Target: SET domain-containing protein from Candidatus Kaiserbacteria, sequence MSSEPHAVRPRPGLGSGLFAARRFLKGEFVVEYTGERIPTSYADTLSSRYLFEVDDAWTIDAGEERHKGRFVNHSCAPNCEASARGGRIFIHAARAIAAGEELTIDYGDEYFDEFIRPVGCKCRQCSEQ
Starting binder, a 63-residue minibinder and the first working design: QKKLSDRGEKKIGQYAEGASDEQVRKYILKKIARRIIRRYGLSDKLFPEIYEILLEEWKRLNQ

Computed backbone of the complex, before any changes:
């Protein structure tokens, strides 16, 4: 049995996703968006696809696949919420989450319009239409 | 804790892996334009002009 609370698994149409390996309660910590902590002004010069801007000063680069937070995909009806604290990004359950559910956050409208809308949103809500 | 989901404009994930470097750069320039507006308390109506200035400078420097 895995001791890990979540697992990376295939996500048809997106490559991979992060999935709950056990139940999470509303408000429970799920995963940290880990990575190299770099100045935002430096991050703006990079072509990395796995940057998470914490604030105007700091950005997290989850360029390596060991950083599980990079696999949290977008949903129009997300079950998680990201928040910043102490220069770090923490992802918590926004509601109770069953084992086997994909862990998702809302990436925001600008990201959606730039990258998601042109190719179609593949979150469960949009796929179930 | 700050709610990032309402802003949610981080470069997360696999949708962007299929995008061209130019598309990613344009997105970053849009975020920089938003940051300028926010930092200096400018009108949101200035976004297209600030973005176009940033885009033209990027193109000039990276021909």
């Amino acid at each position: 049995m895995s001791s890990e609370p979540h697992a990376v698994r295939p996500r048809p149409g997106l490559g991979s996703g992060l999935f709950a390996a056990r139940r999470f309660l509303k408000g429970e910590f799920v995963v940290e968006y880990t990575g190299e902590r770099i100045p935002t002004s430096y991050a703006d010069t990079l072509s990395s696809r796995y940057l998470f801007e914490v604030d105007d000063a700091w950005t997290i680069d989850a360029g390596e696949e060991r950083h599980k937070g990079r696999f949290v995909n977008h949903s129009c009806a997300p079950n998680c919420e990201a928040s910043a604290r102490g220069g770090r990004i923490f992802i918590h359950a926004a509601r109770a989450i069953a084992a086997g559910e994909e862990l998702t956050i809302d990436y925001g409208d600008e990201y959606f319009d730039e990258f998601i809308r042109p190719v179609g949103c593949k979150c469960r809500q949009c796929s179930e239409q | 804790q700050k709610k990032l989901s309402d802003r949610g404009e981080k470069k997360i994930g696999q949708y962007a892996e299929g995008a061209s470097d130019e598309q990613v750069r344009k997105y970053i320039l849009k975020k920089i334009a938003r940051r300028i507006i926010r930092r200096y308390g400018l009108s949101d109506k200035l976004f297209p002009e600030i973005y176009e200035i940033l885009l033209e400078e990027w193109k000039r420097l990276n021909q």
Every structure and every binding effect described here is computed; none has been measured.

## Step 1: R25K

The first change is R25K, in the binder's second helix. Arg25 uses its side chain to H-bond to the backbone of the target's Asp44, Thr45 and Leu46, and it also touches Thr45.

When R25K is introduced into the working design, predicted binding to the target holds steady, so the working design keeps Arg25. Lys25 retains only the H-bond to the backbone of Asp44. Both side chains are long and positively charged, which may be why the swap costs so little.

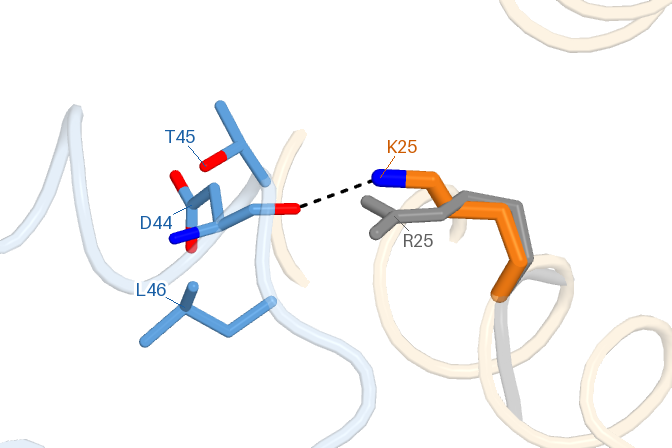
R25K in close-up, with the old side chain in gray, the new one in orange and the target's Asp44, Thr45 and Leu46 in blue. Dashes in these pictures mark polar contacts in a single prediction; a bond that most other predictions lack is treated as absent in the text.

## Step 2: Y27H and R34H

Two changes arrive together, both in the second helix. Tyr27 lies against the target's Glu110, Tyr111, Glu114 and Phe115, while Arg34 forms a salt bridge with Glu110.

Computationally, the binder carrying Y27H and R34H binds comparably to the working design, which stays as it was. His27 still touches Tyr111, Glu114 and Phe115 and gains an H-bond to Glu114; His34 H-bonds to Glu110. Histidine is polar enough to partner these acids, which probably helps the pair hold its ground.

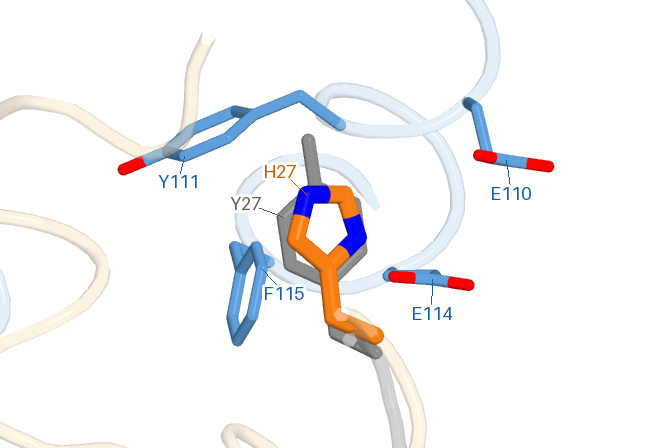
Y27H in close-up, beside the target's Glu110, Tyr111, Glu114 and Phe115.

## Step 3: I12M

This change falls on the binder's first strand. Ile12 has one listed contact, an H-bond from its backbone to the target's Tyr111.

What I12M produces, where the target is concerned, is tighter predicted binding, and Met12 joins the working design. Met12 now touches the target's Arg49, Leu51, Tyr111 and Phe115, and its backbone pairs with that of Leu51. Elsewhere, the binder's Lys3 gains a salt bridge with Glu81. A long, nonpolar side chain seems to suit this largely nonpolar spot.

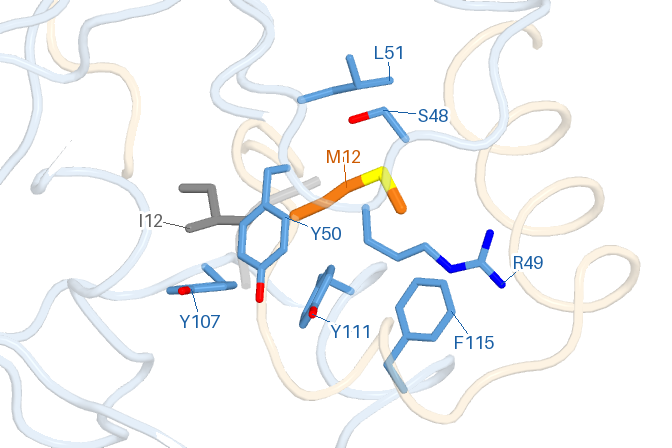
I12M in close-up, among the target's Arg49, Leu51, Tyr111, Phe115 and nearby residues.

## Step 4: Y15R

Next is Y15R, in the first helix. Tyr15 nestles among the target's Leu14, Tyr111, Phe115, Ile116 and Val119, and its side chain H-bonds to the backbone of Lys122.

When Y15R is introduced into the working design, predicted binding to the target declines, so Tyr15 stays. Arg15 touches only Leu14, His74 and Ile116, with an H-bond to the backbone of His74. The likely reason is that a charged side chain is a poor substitute for an aromatic ring in a mostly nonpolar pocket.

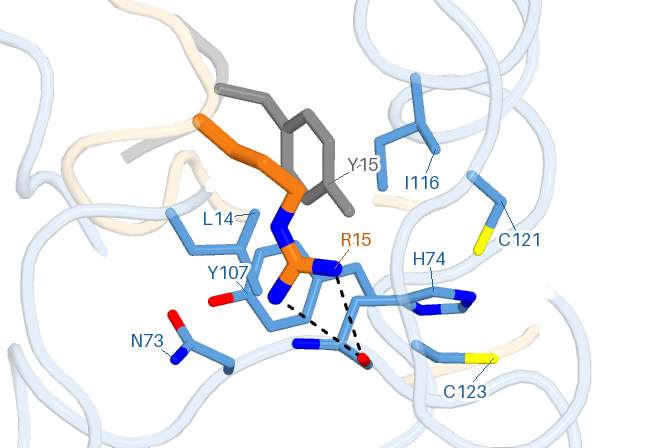
Y15R in close-up, near the target's Leu14, His74, Ile116 and neighboring residues.

## Step 5: M12R and K26P

Two changes come together. Met12 touches the target's Arg49, Leu51, Tyr111 and Phe115 and pairs backbone to backbone with Leu51. Lys26, in the second helix, has only a slight contact with Glu114.

Computationally, the binder carrying M12R and K26P binds unfavorably compared with the working design, which is kept. Neither new residue can be placed reliably in the model, so there are no new contacts to read. Proline generally disrupts helices, and that may contribute, but the two effects cannot be separated.

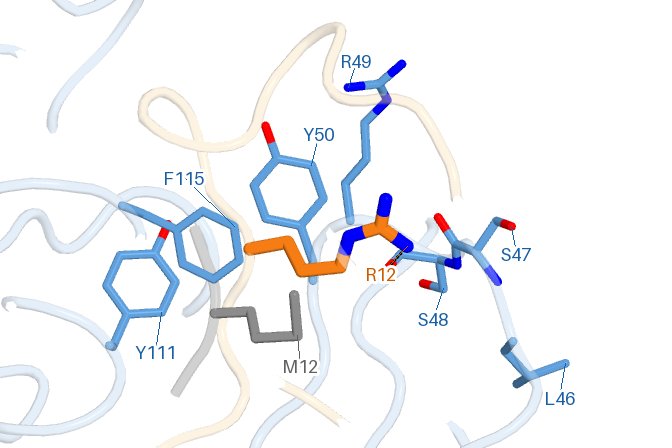
M12R in close-up, with the target's Arg49, Tyr111, Phe115 and nearby residues.

## Step 6: K3R

The change is K3R, in the binder's opening loop. Lys3 touches the target's Glu81 and forms a salt bridge with it.

What K3R produces, where the target is concerned, is unaltered predicted binding, and the working design keeps Lys3. Arg3 makes the same contact and the same salt bridge. The positive charge is preserved, which is probably what matters opposite a glutamate.

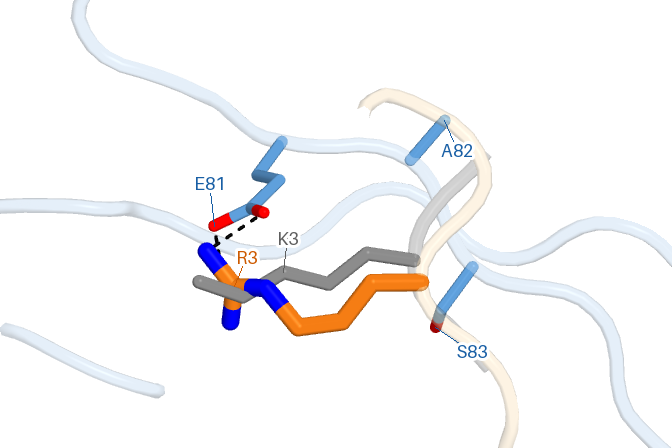
K3R in close-up, facing the target's Glu81, Ala82 and Ser83.

## Step 7: M12F

Position 12 returns with M12F. Met12 still touches Arg49, Leu51, Tyr111 and Phe115 on the target and pairs with the backbone of Leu51.

When M12F is introduced into the working design, predicted binding to the target holds steady, and Met12 stays. Phe12 touches Arg49, Leu51 and Phe115, and its backbone H-bonds to Tyr111. The binder's Gln1 and Leu4 lose their contacts with Ser83. Phenylalanine is also large and nonpolar, so it plausibly fills the same role.

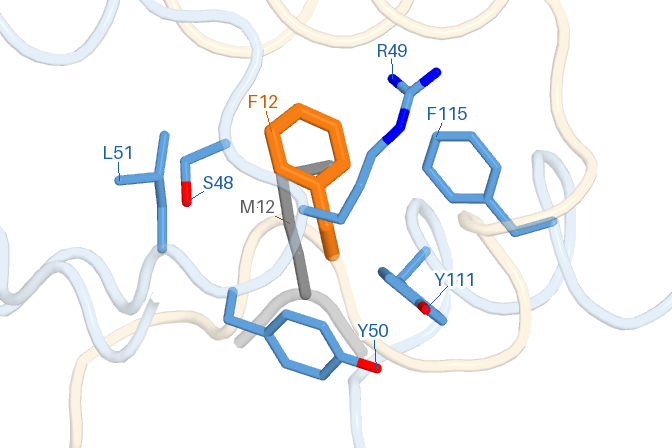
M12F in close-up, among the target's Arg49, Leu51, Tyr111, Phe115 and nearby residues.

## Step 8: K2R and F47I

Here K2R, in the opening loop, is paired with F47I, in the third helix. Lys2 pairs backbone to backbone with the target's Ala84. Phe47 only grazes Glu110.

Computationally, the binder carrying K2R and F47I binds comparably to the working design, which is unchanged. Arg2 keeps the backbone pairing, and Ile47 has no lasting contact with the target. Neither original side chain is doing much at the interface, which likely explains the small effect.

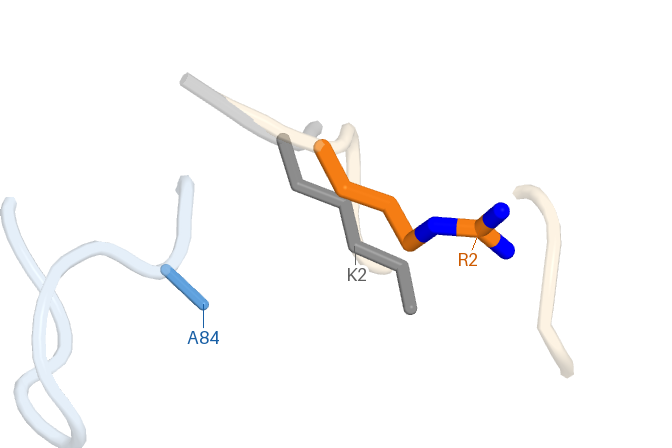
K2R in close-up, beside the target's Ala84.

## Step 9: K11L

K11L is in the first strand. Lys11 touches the target's Tyr33, Phe52 and Tyr107, and H-bonds to Tyr107.

What K11L produces, where the target is concerned, is tighter predicted binding, and Leu11 enters the working design. Leu11 touches Phe52 and Tyr107 but gives up Tyr33 and the H-bond. Nearby, the binder's Lys10 gains a salt bridge with Asp44. A nonpolar side chain probably sits more comfortably than a charged one beside these aromatic residues.

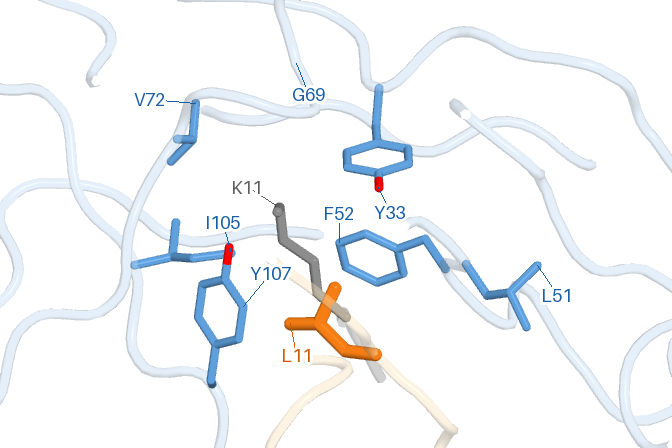
K11L in close-up, near the target's Tyr33, Phe52, Tyr107 and surrounding residues.

## Step 10: E17D

The change is E17D, in the first helix. Glu17 touches the target's Tyr50 and H-bonds to it.

When E17D is introduced into the working design, predicted binding to the target declines, so Glu17 is retained. Asp17 keeps both the contact and the H-bond, so the local picture does not explain the loss. Farther away, the binder's Lys3 no longer touches Glu81, and Lys10 loses its backbone H-bonds with Glu53.

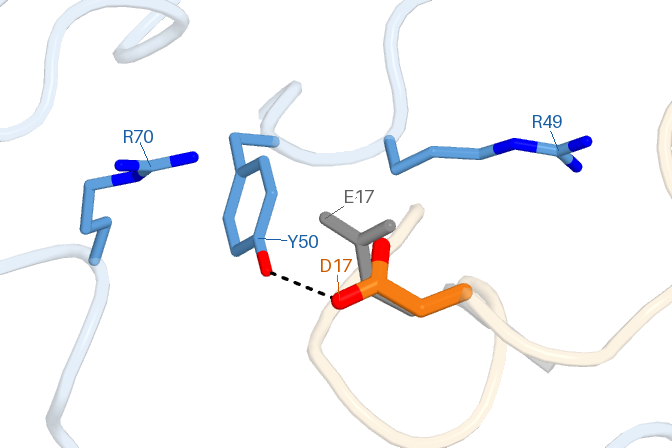
E17D in close-up, with the target's Arg49, Tyr50 and Arg70.

## Step 11: Y15N

Position 15 is tried again, with Y15N. Tyr15 touches Leu14, Tyr111, Phe115, Ile116 and Val119 on the target, and H-bonds to the backbone of Lys122.

Computationally, the binder carrying Y15N binds far less favorably than the working design, which keeps Tyr15. Asn15 touches only Ile116. Asparagine is small and polar, so it probably cannot replace the tyrosine's broad nonpolar contact.

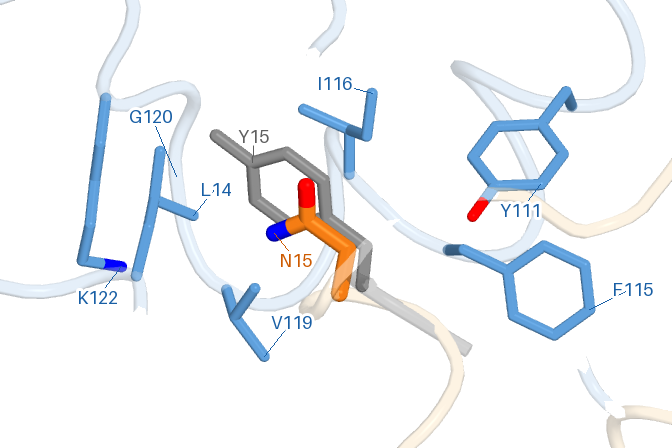
Y15N in close-up, among the target's Leu14, Tyr111, Phe115, Ile116, Val119 and Lys122.

## Step 12: A19P

A19P falls in the loop between the binder's first two helices. Ala19 makes a backbone H-bond to the target's Arg49 and touches Phe115.

What A19P produces, where the target is concerned, is far weaker predicted binding, and Ala19 stays. Pro19 cannot be placed reliably in the model. Proline restricts the backbone, which may upset a loop that meets the target partly through its backbone.

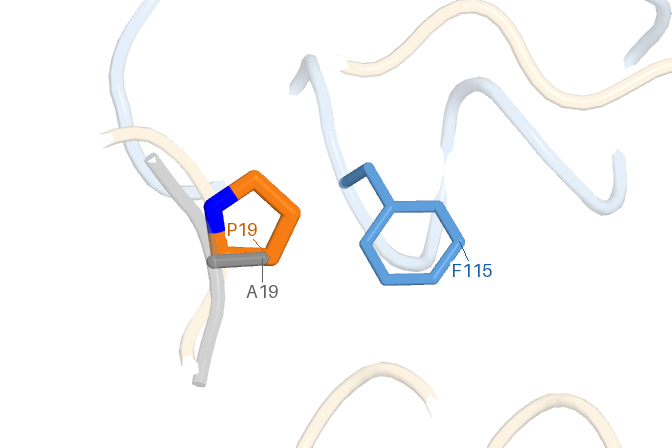
A19P in close-up, beside the target's Phe115.

## Step 13: A19K

The same position now takes A19K. Ala19 again offers its backbone H-bond to Arg49 and its contact with Phe115.

When A19K is introduced into the working design, predicted binding to the target declines, and Ala19 remains. Lys19 keeps both contacts, but the binder's Lys3 loses Glu81 and Leu4 loses Phe52 and Ser83. A long, charged side chain may be less welcome than a small one next to Phe115, though the contacts do not settle it.

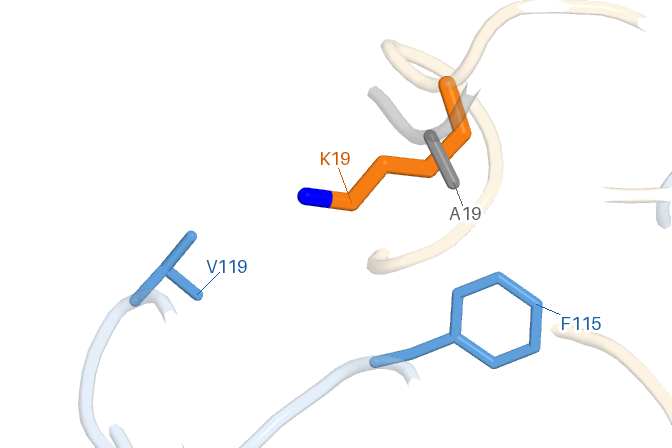
A19K in close-up, near the target's Phe115 and Val119.

## Step 14: L11F and A16L

Two changes come together. Leu11 touches the target's Phe52 and Tyr107. Ala16, in the first helix, makes backbone H-bonds to Arg49 and Tyr111 and touches Arg49 and Phe115.

Computationally, the binder carrying L11F and A16L binds far less favorably than the working design, which is kept. Phe11 shifts to Leu51, while Leu16 touches Arg49, Tyr111 and Phe115 but loses the H-bond to Tyr111. Lys10 also loses its salt bridge with Asp44. Added bulk may disturb the fit, but the blame cannot be divided between the two.

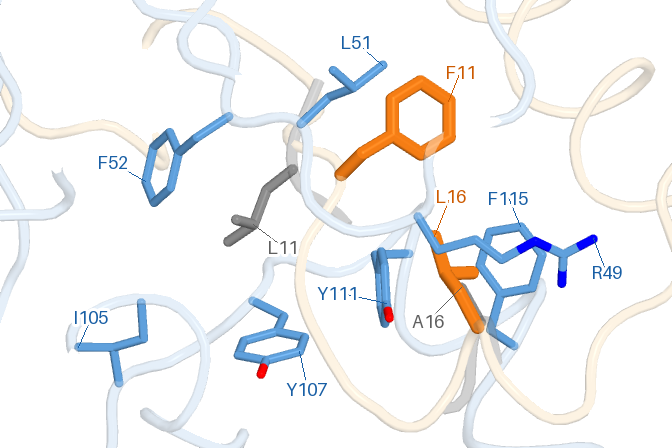
L11F and A16L in close-up, with the target's Arg49, Leu51, Phe52, Tyr107, Tyr111 and Phe115 among the residues drawn.

## Step 15: R7L and K10V

R7L, in the opening loop, is paired with K10V, in the first strand. Arg7 has only a slight contact with the target's Val54. Lys10 forms a salt bridge with Asp44, and both touches Glu53 and H-bonds with it through its backbone.

What R7L and K10V produce, where the target is concerned, is far tighter predicted binding, and both enter the working design. Leu7 touches Ala82, Ser83, Ala84 and Ile89; Val10 touches Phe52, Tyr107 and Tyr111. Trading two charges for nonpolar contact probably outweighs the lost salt bridge, but the pair must share the credit.

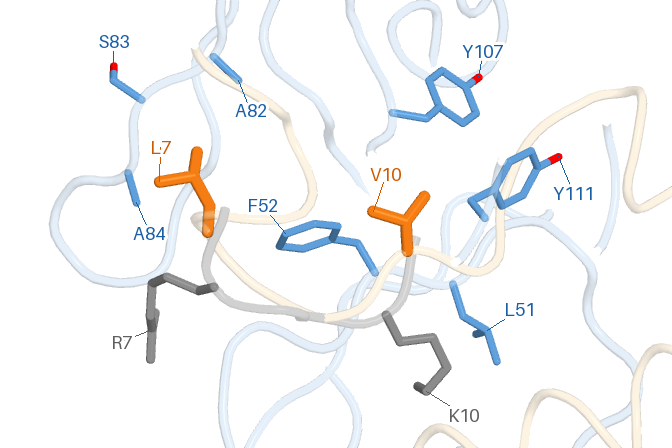
R7L and K10V in close-up, among the target's Phe52, Ala82, Ser83, Ala84, Tyr107 and Tyr111.

## Step 16: L11I and I28V

L11I, in the first strand, is joined by I28V, in the second helix. Leu11 now pairs backbone to backbone with the target's Leu51, and Ile28 touches Asp44.

When L11I and I28V are introduced into the working design, predicted binding to the target declines sharply, so neither is kept. Ile11 keeps the pairing and also touches Leu51; Val28 still touches Asp44. Those contacts do not explain the drop. Elsewhere, the binder's Gln1 loses Pro78 and Asp106, and Lys2 loses Glu81.

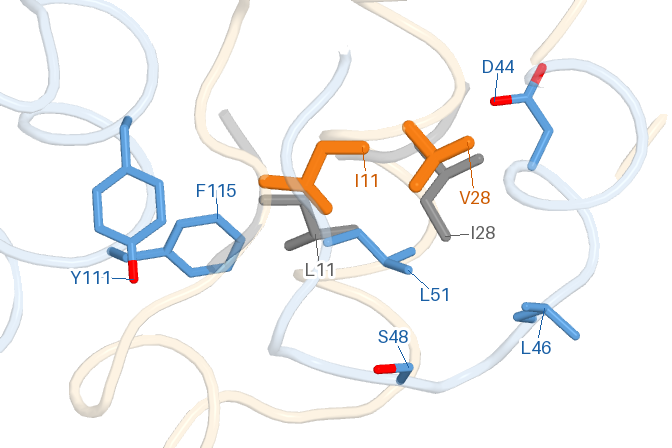
L11I and I28V in close-up, with the target's Asp44, Leu51 and nearby residues.

## What this target wants from a binder

The best design overall is the working design from step 15, carrying R7L, K10V, K11L and I12M. It is predicted to bind far better than the starting binder.

Final binder: QKKLSDLGEVLMGQYAEGASDEQVRKYILKKIARRIIRRYGLSDKLFPEIYEILLEEWKRLNQ

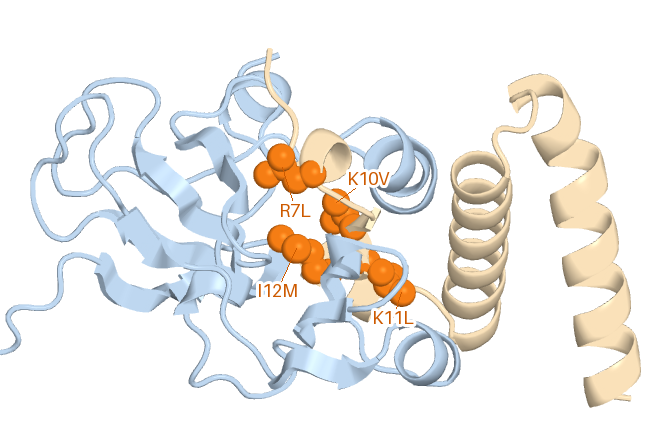
The whole final complex, with the target in pale blue, the binder in pale orange and the side chains that differ from the start as orange spheres.

The predictions favor a nonpolar first strand and a tyrosine at position 15. Tyr15 is the clearest anchor: both arginine and asparagine do worse among Leu14, Tyr111, Phe115, Ile116 and Val119. Position 12 favors a large nonpolar side chain, methionine or phenylalanine, near Arg49, Leu51 and Phe115. At position 11, leucine beats lysine; phenylalanine and isoleucine appear only in losing pairs, so their own effects stay open. Leu7 and Val10 look valuable against the target's nonpolar and aromatic residues, but only as a pair.

Position 19 favors a small alanine over lysine and, above all, proline. Glu17 is worth keeping, though why aspartate falls short is unclear. Positive charge suits position 3, facing the target's acids, and lysine or arginine serves about equally there and at position 25. The advice, then, is to put nonpolar side chains against the target's nonpolar and aromatic surface, keep positive ones for its acids, and avoid polar replacements at position 15 or proline at position 19.